Editing a Minibinder Against a Four-Helix Bundle Protein

The binder covered a mostly helical surface of a four-helix bundle protein from the Patescibacteria group, where hydrophobic side chains lay between acidic patches and a stretch of polar residues. All structures and binding effects described here were inferred by computation, not observed.

Target sequence: MVKNDTEKRVYDLEERTARFAEAIIDFCKTIPENVITRPIITQLVKAGTSQAANYYEACEAETTKDFIHKIGIVLKEIRETKLWLRLIARAHEPCKNRSRELWKEAHELNLIFAKSRKTAKENEAKQQRIHH

Starting binder, 90 residues: EKVVERKNSDGTLGLTLKLKGDDVTLELRAIDKKDEAAKKAVKAMEKTIEKLKEKAKKKLAKVDSPEDKKKKLENFADIIAAQFAGALIR

Modelled complex:
Amino acid sequence: MVKNDTEKRVYDLEERTARFAEAIIDFCKTIPENVITRPIITQLVKAGTSQAANYYEACEAETTKDFIHKIGIVLKEIRETKLWLRLIARAHEPCKNRSRELWKEAHELNLIFAKSRKTAKENEAKQQRIHH
Amino acid sequence: EKVVERKNSDGTLGLTLKLKGDDVTLELRAIDKKDEAAKKAVKAMEKTIEKLKEKAKKKLAKVDSPEDKKKKLENFADIIAAQFAGALIR
């Protein structure tokens, strides 16, 4: 992930997840296709783009419960993306360094969304207690 | 007029969401005016805040009941606070 300017952070998570999906697509384009790599590439593209699509859906949530559910799906896709990045590096060793860079961003996103989900659950619990 | 306030988990940022008729305001601020890292994060999130404000405004405009508007305002505040809590740690 190339981070520009001073902070090198993208606080707009719609943009950050979209950029990660784009980076996954660009990465997969560089990998030679054969009987081993092709199935991994397919899964990697699917999971890597689906995490962004599901976050875009989470941004449309109108209840905390719906947001928590949608973020859970985003987390699932990120964990799958990390697996496929590990496996493609085994299948095609020359991509190892780039795969690890992408794995690190996937890990950052995992931490980000785990925190978001935890905070949303805490907020939901507080809201329900006040209602009673 | 309805007002919802939230803080992020470490208490460095405050979020205020207001509904006044059909007007929605969303403000993010550093709790400690001397916290330069928090102030920098607030400035970096200005466009994201405006985007989230417009989304909340559109969603609240579709709600007829004042009681339902208040509940949705609280839900949006909690969701937005959760999004920022995540974005701030990495």
């Amino acid at each position: 992930m190339v981070k520009n300017d001073t902070e090198k952070r993208v606080y707009d998570l719609e943009e950050r997840t979209a950029r990660f999906a784009e980076a996954i697509i660009d990465f997969c384009k560089t990998i030679p296709e054969n009987v081993i790599t092709r199935p991994i590439i397919t899964q990697l593209v699917k999971a890597g783009t689906s995490q962004a699509a599901n976050y875009y859906e989470a941004c449309e949530a109108e209840t905390t419960k719906d947001f928590i559910h949608k973020i859970g799906i985003v987390l699932k896709e990120i964990r799958e993306t990390k697996l496929w990045l590990r496996l493609i590096a085994r299948a095609h060793e020359p991509c190892k360094n780039r795969s690890r860079e992408l794995w690190k961003e996937a890990h950052e996103l995992n931490l980000i969304f785990a925190k978001s989900r935890k905070t949303a659950k805490e907020n939901e619990a507080k809201q329900q207690r006040i209602h009673h | 007029e309805k007002v919802v306030e939230r803080k992020n988990s470490d208490g460095t940022l405050g979020l205020t969401l207001k509904l006044k008729g059909d007007d929605v305001t969303l403000e993010l601020r550093a709790i400690d005016k001397k916290d330069e890292a928090a102030k920098k994060a607030v400035k970096a999130m200005e466009k994201t805040i405006e985007k989230l404000k417009e989304k909340a405004k559109k969603k609240l405009a579709k709600v007829d009941s004042p009681e339902d508007k208040k509940k949705k305002l609280e839900n949006f505040a909690d969701i937005i606070a959760a999004q920022f809590a995540g974005a701030l740690i990495r």

The binder's first helix ran past target Y11, D12, E14 and E60, while its second reached from target E62 across F67 and S116 to I112. Each candidate was built on, and compared with, the baseline, the best design up to that point. Edits always refer to the binder.

The first candidate, K40E+K51E+L88R, ranked far worse. Binder K51 had formed salt bridges with target D12 and E14, and glutamate lost them, plausibly through charge repulsion. R88 dropped a backbone hydrogen bond to target R9, position 40 had no steady contact either way, and the binder shifted.

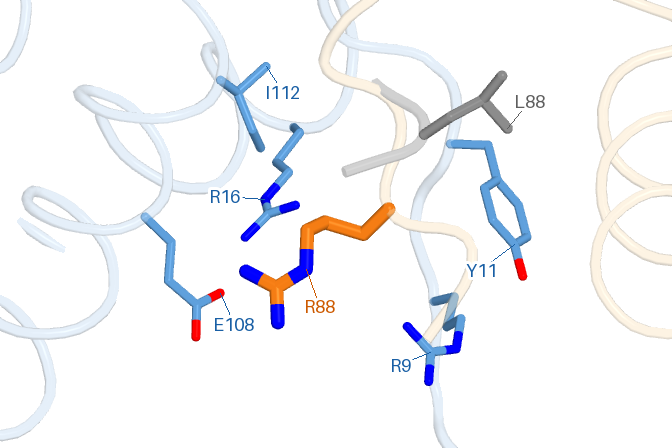
L88R near target R9, Y11 and R16, with the old side chain gray, the new one orange and target residues blue. Each close-up shows one of several predicted models, with close polar atoms joined by dashes; only those that persist from model to model count as bonds in the text.

I79F+A81F also came out far behind in the prediction. In the second helix, I79 had nestled against target A61, T63, T64 and F67. The rigid ring kept only F67 of these and reached C59, suggesting a poor fit. F81 found no lasting partner where alanine had grazed target T119 and N123.

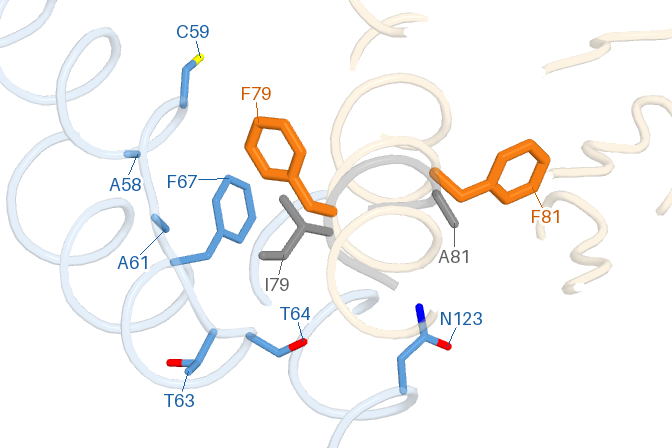
I79F and A81F with target C59, A61, T63, T64, F67 and N123.

With K51N+F76D, the ranking was again far worse. Neutral asparagine gave up the salt bridges to target D12 and E14. D76 lost phenylalanine's packing against target E62 and brought a negative charge near that acid, so either edit could have been responsible.

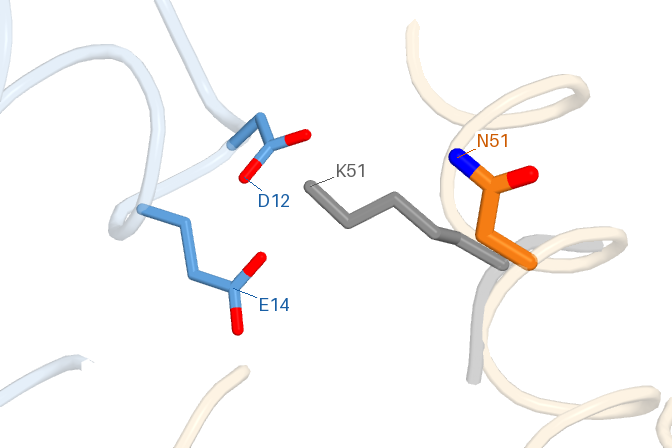
K51N beside target D12 and E14.

F76L+D78N ranked better and became the baseline. L76 also lost the contact with target E62, which therefore seemed dispensable. N78 kept aspartate's contacts with target N123 and Q127 and added packing and a hydrogen bond at T64. An uncharged amide, able to both donate and accept hydrogen bonds, may have suited this polar patch, though the edits were not tested separately.

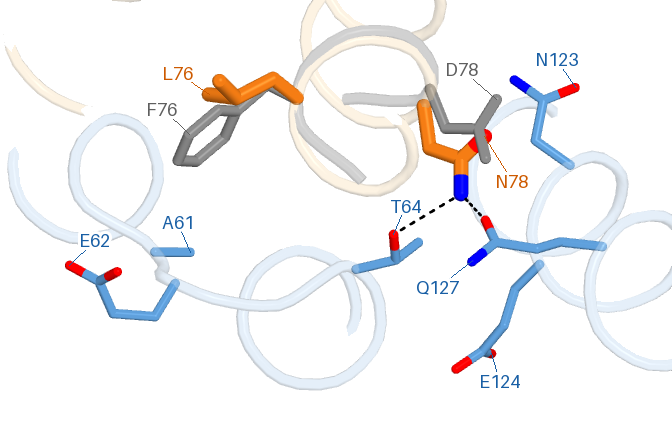
D78N and F76L with target E62, T64, N123 and Q127.

T48I+V63A left the ranking about level, and the baseline stayed. In the first helix, I48 rested on target Y11 and D12, which threonine had only brushed, while loop position 63 remained out of steady contact. The extra packing brought no net gain.

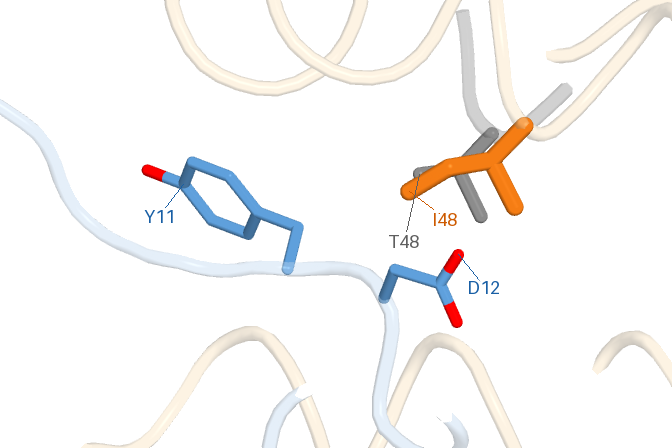
T48I next to target Y11 and D12.

N75H+N78L fell far behind. Both asparagines had hydrogen-bonded to target T64, and neither replacement did, although H75 still lay against target T63 and L78 against N123. Losing these polar anchors in the second helix was a likely cause.

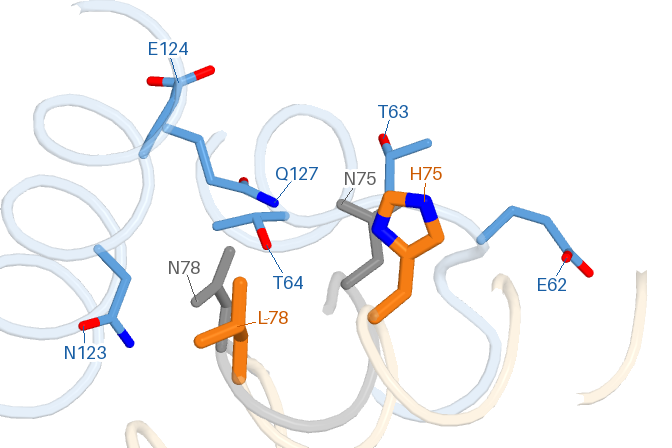
N78L and N75H with target T63, T64, N123 and Q127.

A82V+R90K ranked worse. Binder A82 had sat among target F67, S116, T119 and A120. Branched valine reached Y55 but lost T119, A120 and the backbone hydrogen bond to S116, perhaps because space was tight. At the binder's tip, lysine touched the target only lightly, as arginine had.

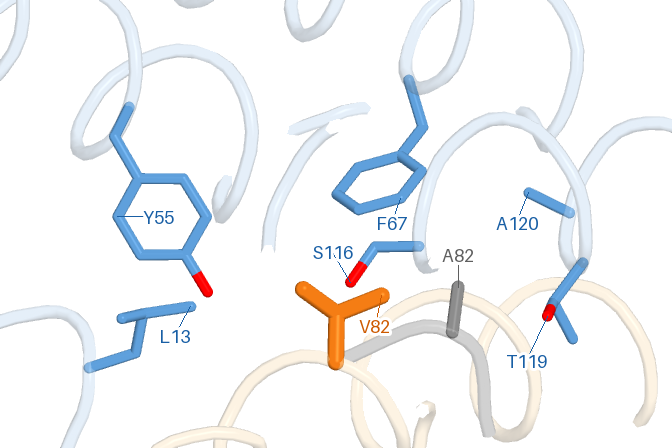
A82V among target Y55, F67, S116, T119 and A120.

N78Q+A82L likewise came out behind. The longer Q78 hydrogen-bonded to target N123 instead of T64 and Q127. L82 kept alanine's contacts, but binder Q83 came off target F67 and binder A85 off T119. The same losses had accompanied valine, hinting that bulk at 82 displaced its neighbors.

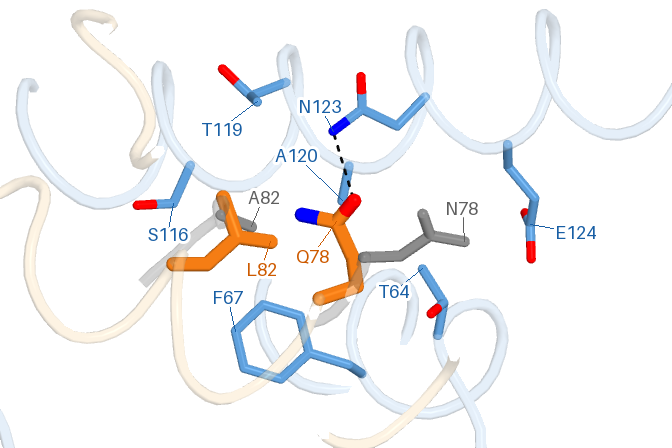
A82L and N78Q with target T64, F67, S116, T119 and N123.

M45L+G86A came out ahead and was carried forward. L45 lay against target Y11 just as methionine had. A86 packed against target I112, which glycine had only skimmed. A methyl group can both fill a small hydrophobic gap and steady a helix, making G86A the likelier, though unproven, contributor.

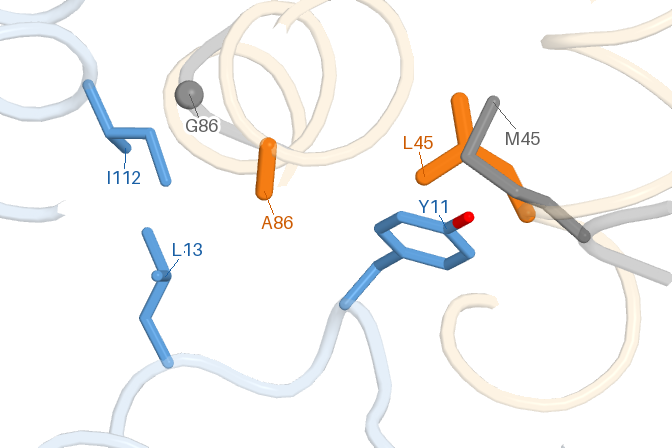
G86A and M45L with target Y11, L13 and I112, the old binder overlaid on the new pose.

K51R+N78L ranked far worse, with the binder repositioned. R51 bridged to both target D12 and E14, where lysine in this baseline reached only D12. L78 made contact with target F67, A120 and N123 but could not replace asparagine's hydrogen bond to T64. That recurring loss pointed to position 78, without clearing the arginine.

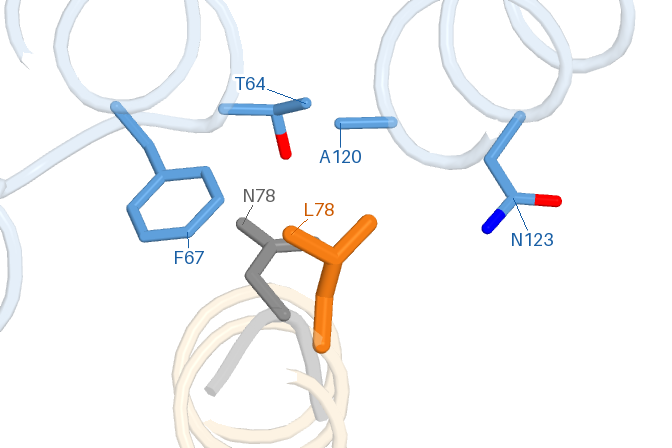
N78L with target T64, F67, A120 and N123.

E74D+A81I+A87E ranked better, giving a new baseline. I81 packed against target T119, which alanine had scarcely reached and phenylalanine had earlier missed. D74 came just within reach of target T64, and E87 lost alanine's faint contact with target Y11. The binder also shifted, so the gain could not be assigned to one edit. Binder K51 lost its salt bridge to target D12, showing that this pairing was not essential in the new pose.

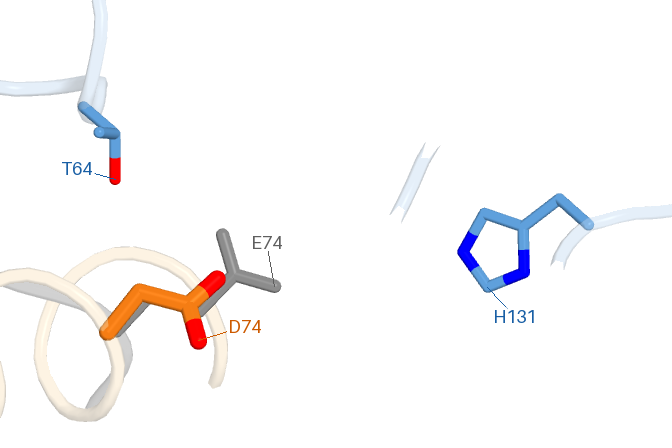
E74D with target T64 and H131.

For R6M+D74H+I89L, the prediction was far worse. On the binder's first strand, position 6 moved from target N123 to T119, and H74 lost the light touch on target T64. L89 covered target L111 and I112 as isoleucine had. Binder A85 left target I112, and binder K59 lost its hydrogen bond to the target C59 backbone, but these modest changes did not clearly explain so large a drop.

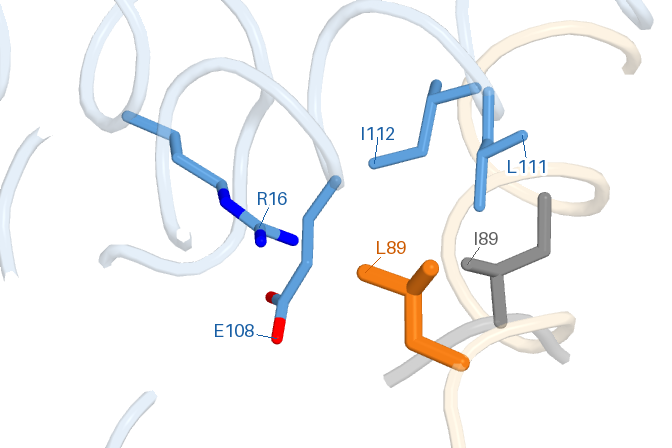
I89L with target R16, E108, L111 and I112.

A41H+N75D+R90Q ranked about the same and was not kept. N75 had hydrogen-bonded to the backbone of target A58 and C59. Aspartate, which cannot donate such bonds, turned to target T63 and T64. H41 newly grazed target V10, and position 90 stayed peripheral. As the binder moved, its K55 lost the salt bridges to target D12 and E14, while its S9 gained a hydrogen bond to target T119, possibly in compensation.

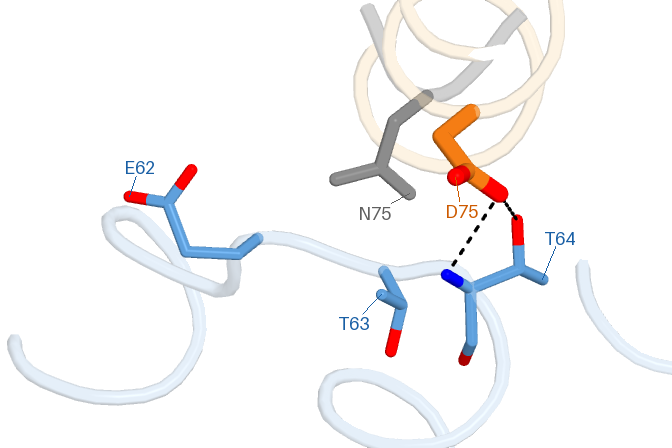
N75D with target E62, T63 and T64, the old binder overlaid on the new pose.

K59H+I79F+I89W came out far behind, in an altered pose. H59 lost lysine's salt bridge to target E60 and its hydrogen bond to the C59 backbone. F79 traded target C59 for F67, and W89 abandoned target L111 and I112 for Y11. The larger rings may not have fitted where isoleucine had.

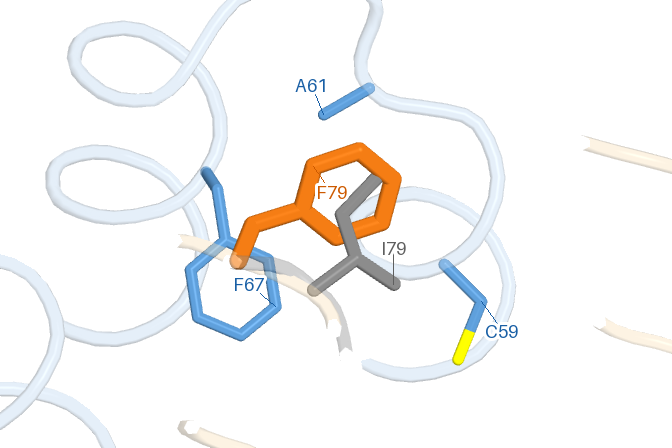
I79F with target C59, A61 and F67, the old binder overlaid on the new pose.

N75D+R90Q ranked far worse. D75 again exchanged the target A58 and C59 backbone for T63 and T64, and Q90 made only glancing contacts. The binder shifted, breaking salt bridges from its K55 to target D12 and its K59 to target E60, though others formed. This pair had held level when accompanied by A41H, a difference that histidine's faint contact did not explain.

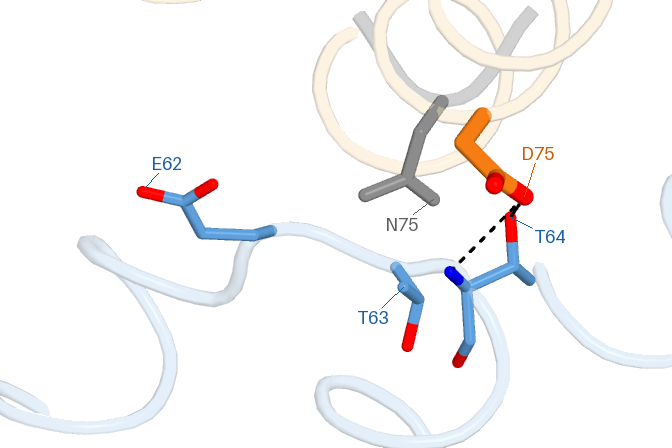
N75D beside target E62, T63 and T64, with the old binder superimposed on the new pose.

A44G+A82G made little difference to the ranking. G44 just brushed target V10, where alanine had no steady contact. In this baseline, A82 touched target L13, Y55, I112 and S116 only lightly, and glycine retained all but Y55, so the methyl group apparently contributed little. The baseline stayed.

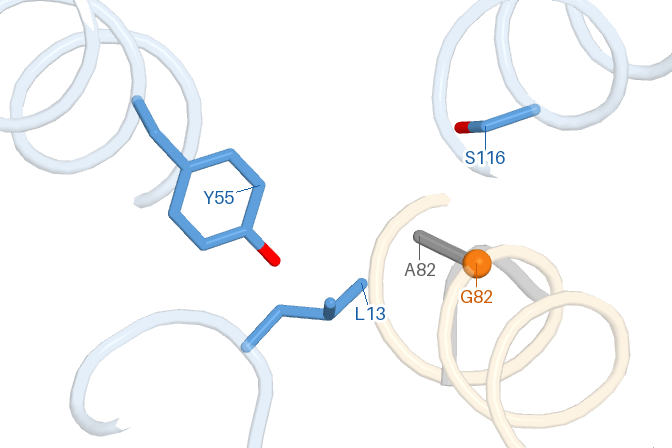
A82G with target L13, Y55 and S116.

The best design overall carried M45L+E74D+F76L+D78N+A81I+G86A+A87E. It ranked far better than the start, and its interface was predicted with confidence.

Final binder: EKVVERKNSDGTLGLTLKLKGDDVTLELRAIDKKDEAAKKAVKALEKTIEKLKEKAKKKLAKVDSPEDKKKKLDNLANIIIAQFAAELIR

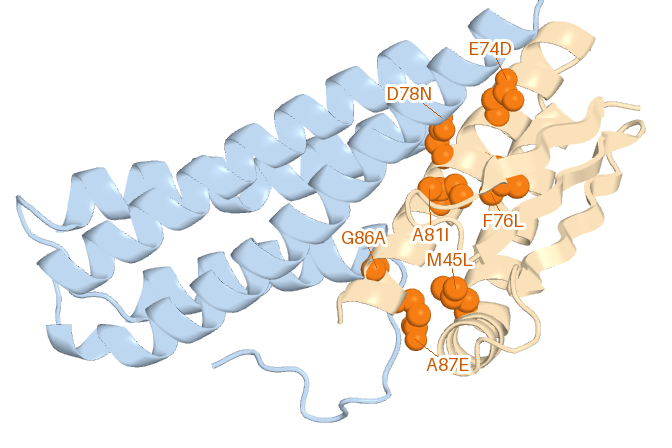
The final complex, with the target pale blue, the binder pale orange and side chains that differ from the start as orange spheres.

The predictions favored a binder whose second helix carried much of the interface on compact hydrophobic side chains: I79 against target C59, I81 against T119, A85 and A86 against I112, and I89 against L111 and I112. Position 82 did best when small. Neutral amides suited the polar contacts, with binder N75 bonding to the target A58 and C59 backbone, N78 to T64, and Q83 to the Y11 and L13 backbone. From the first helix, lysines at 55 and 59 met the target's acidic D12, E14 and E60.

The predictions disfavored candidates with aromatic rings at binder positions 79, 81 or 89, side chains larger than alanine at 82, leucine or glutamine at 78, or acids at 51 or 76 near the target's own acids. Because edits came in groups, these preferences remained inferences, best supported where they recurred, as at 78, 79 and 82.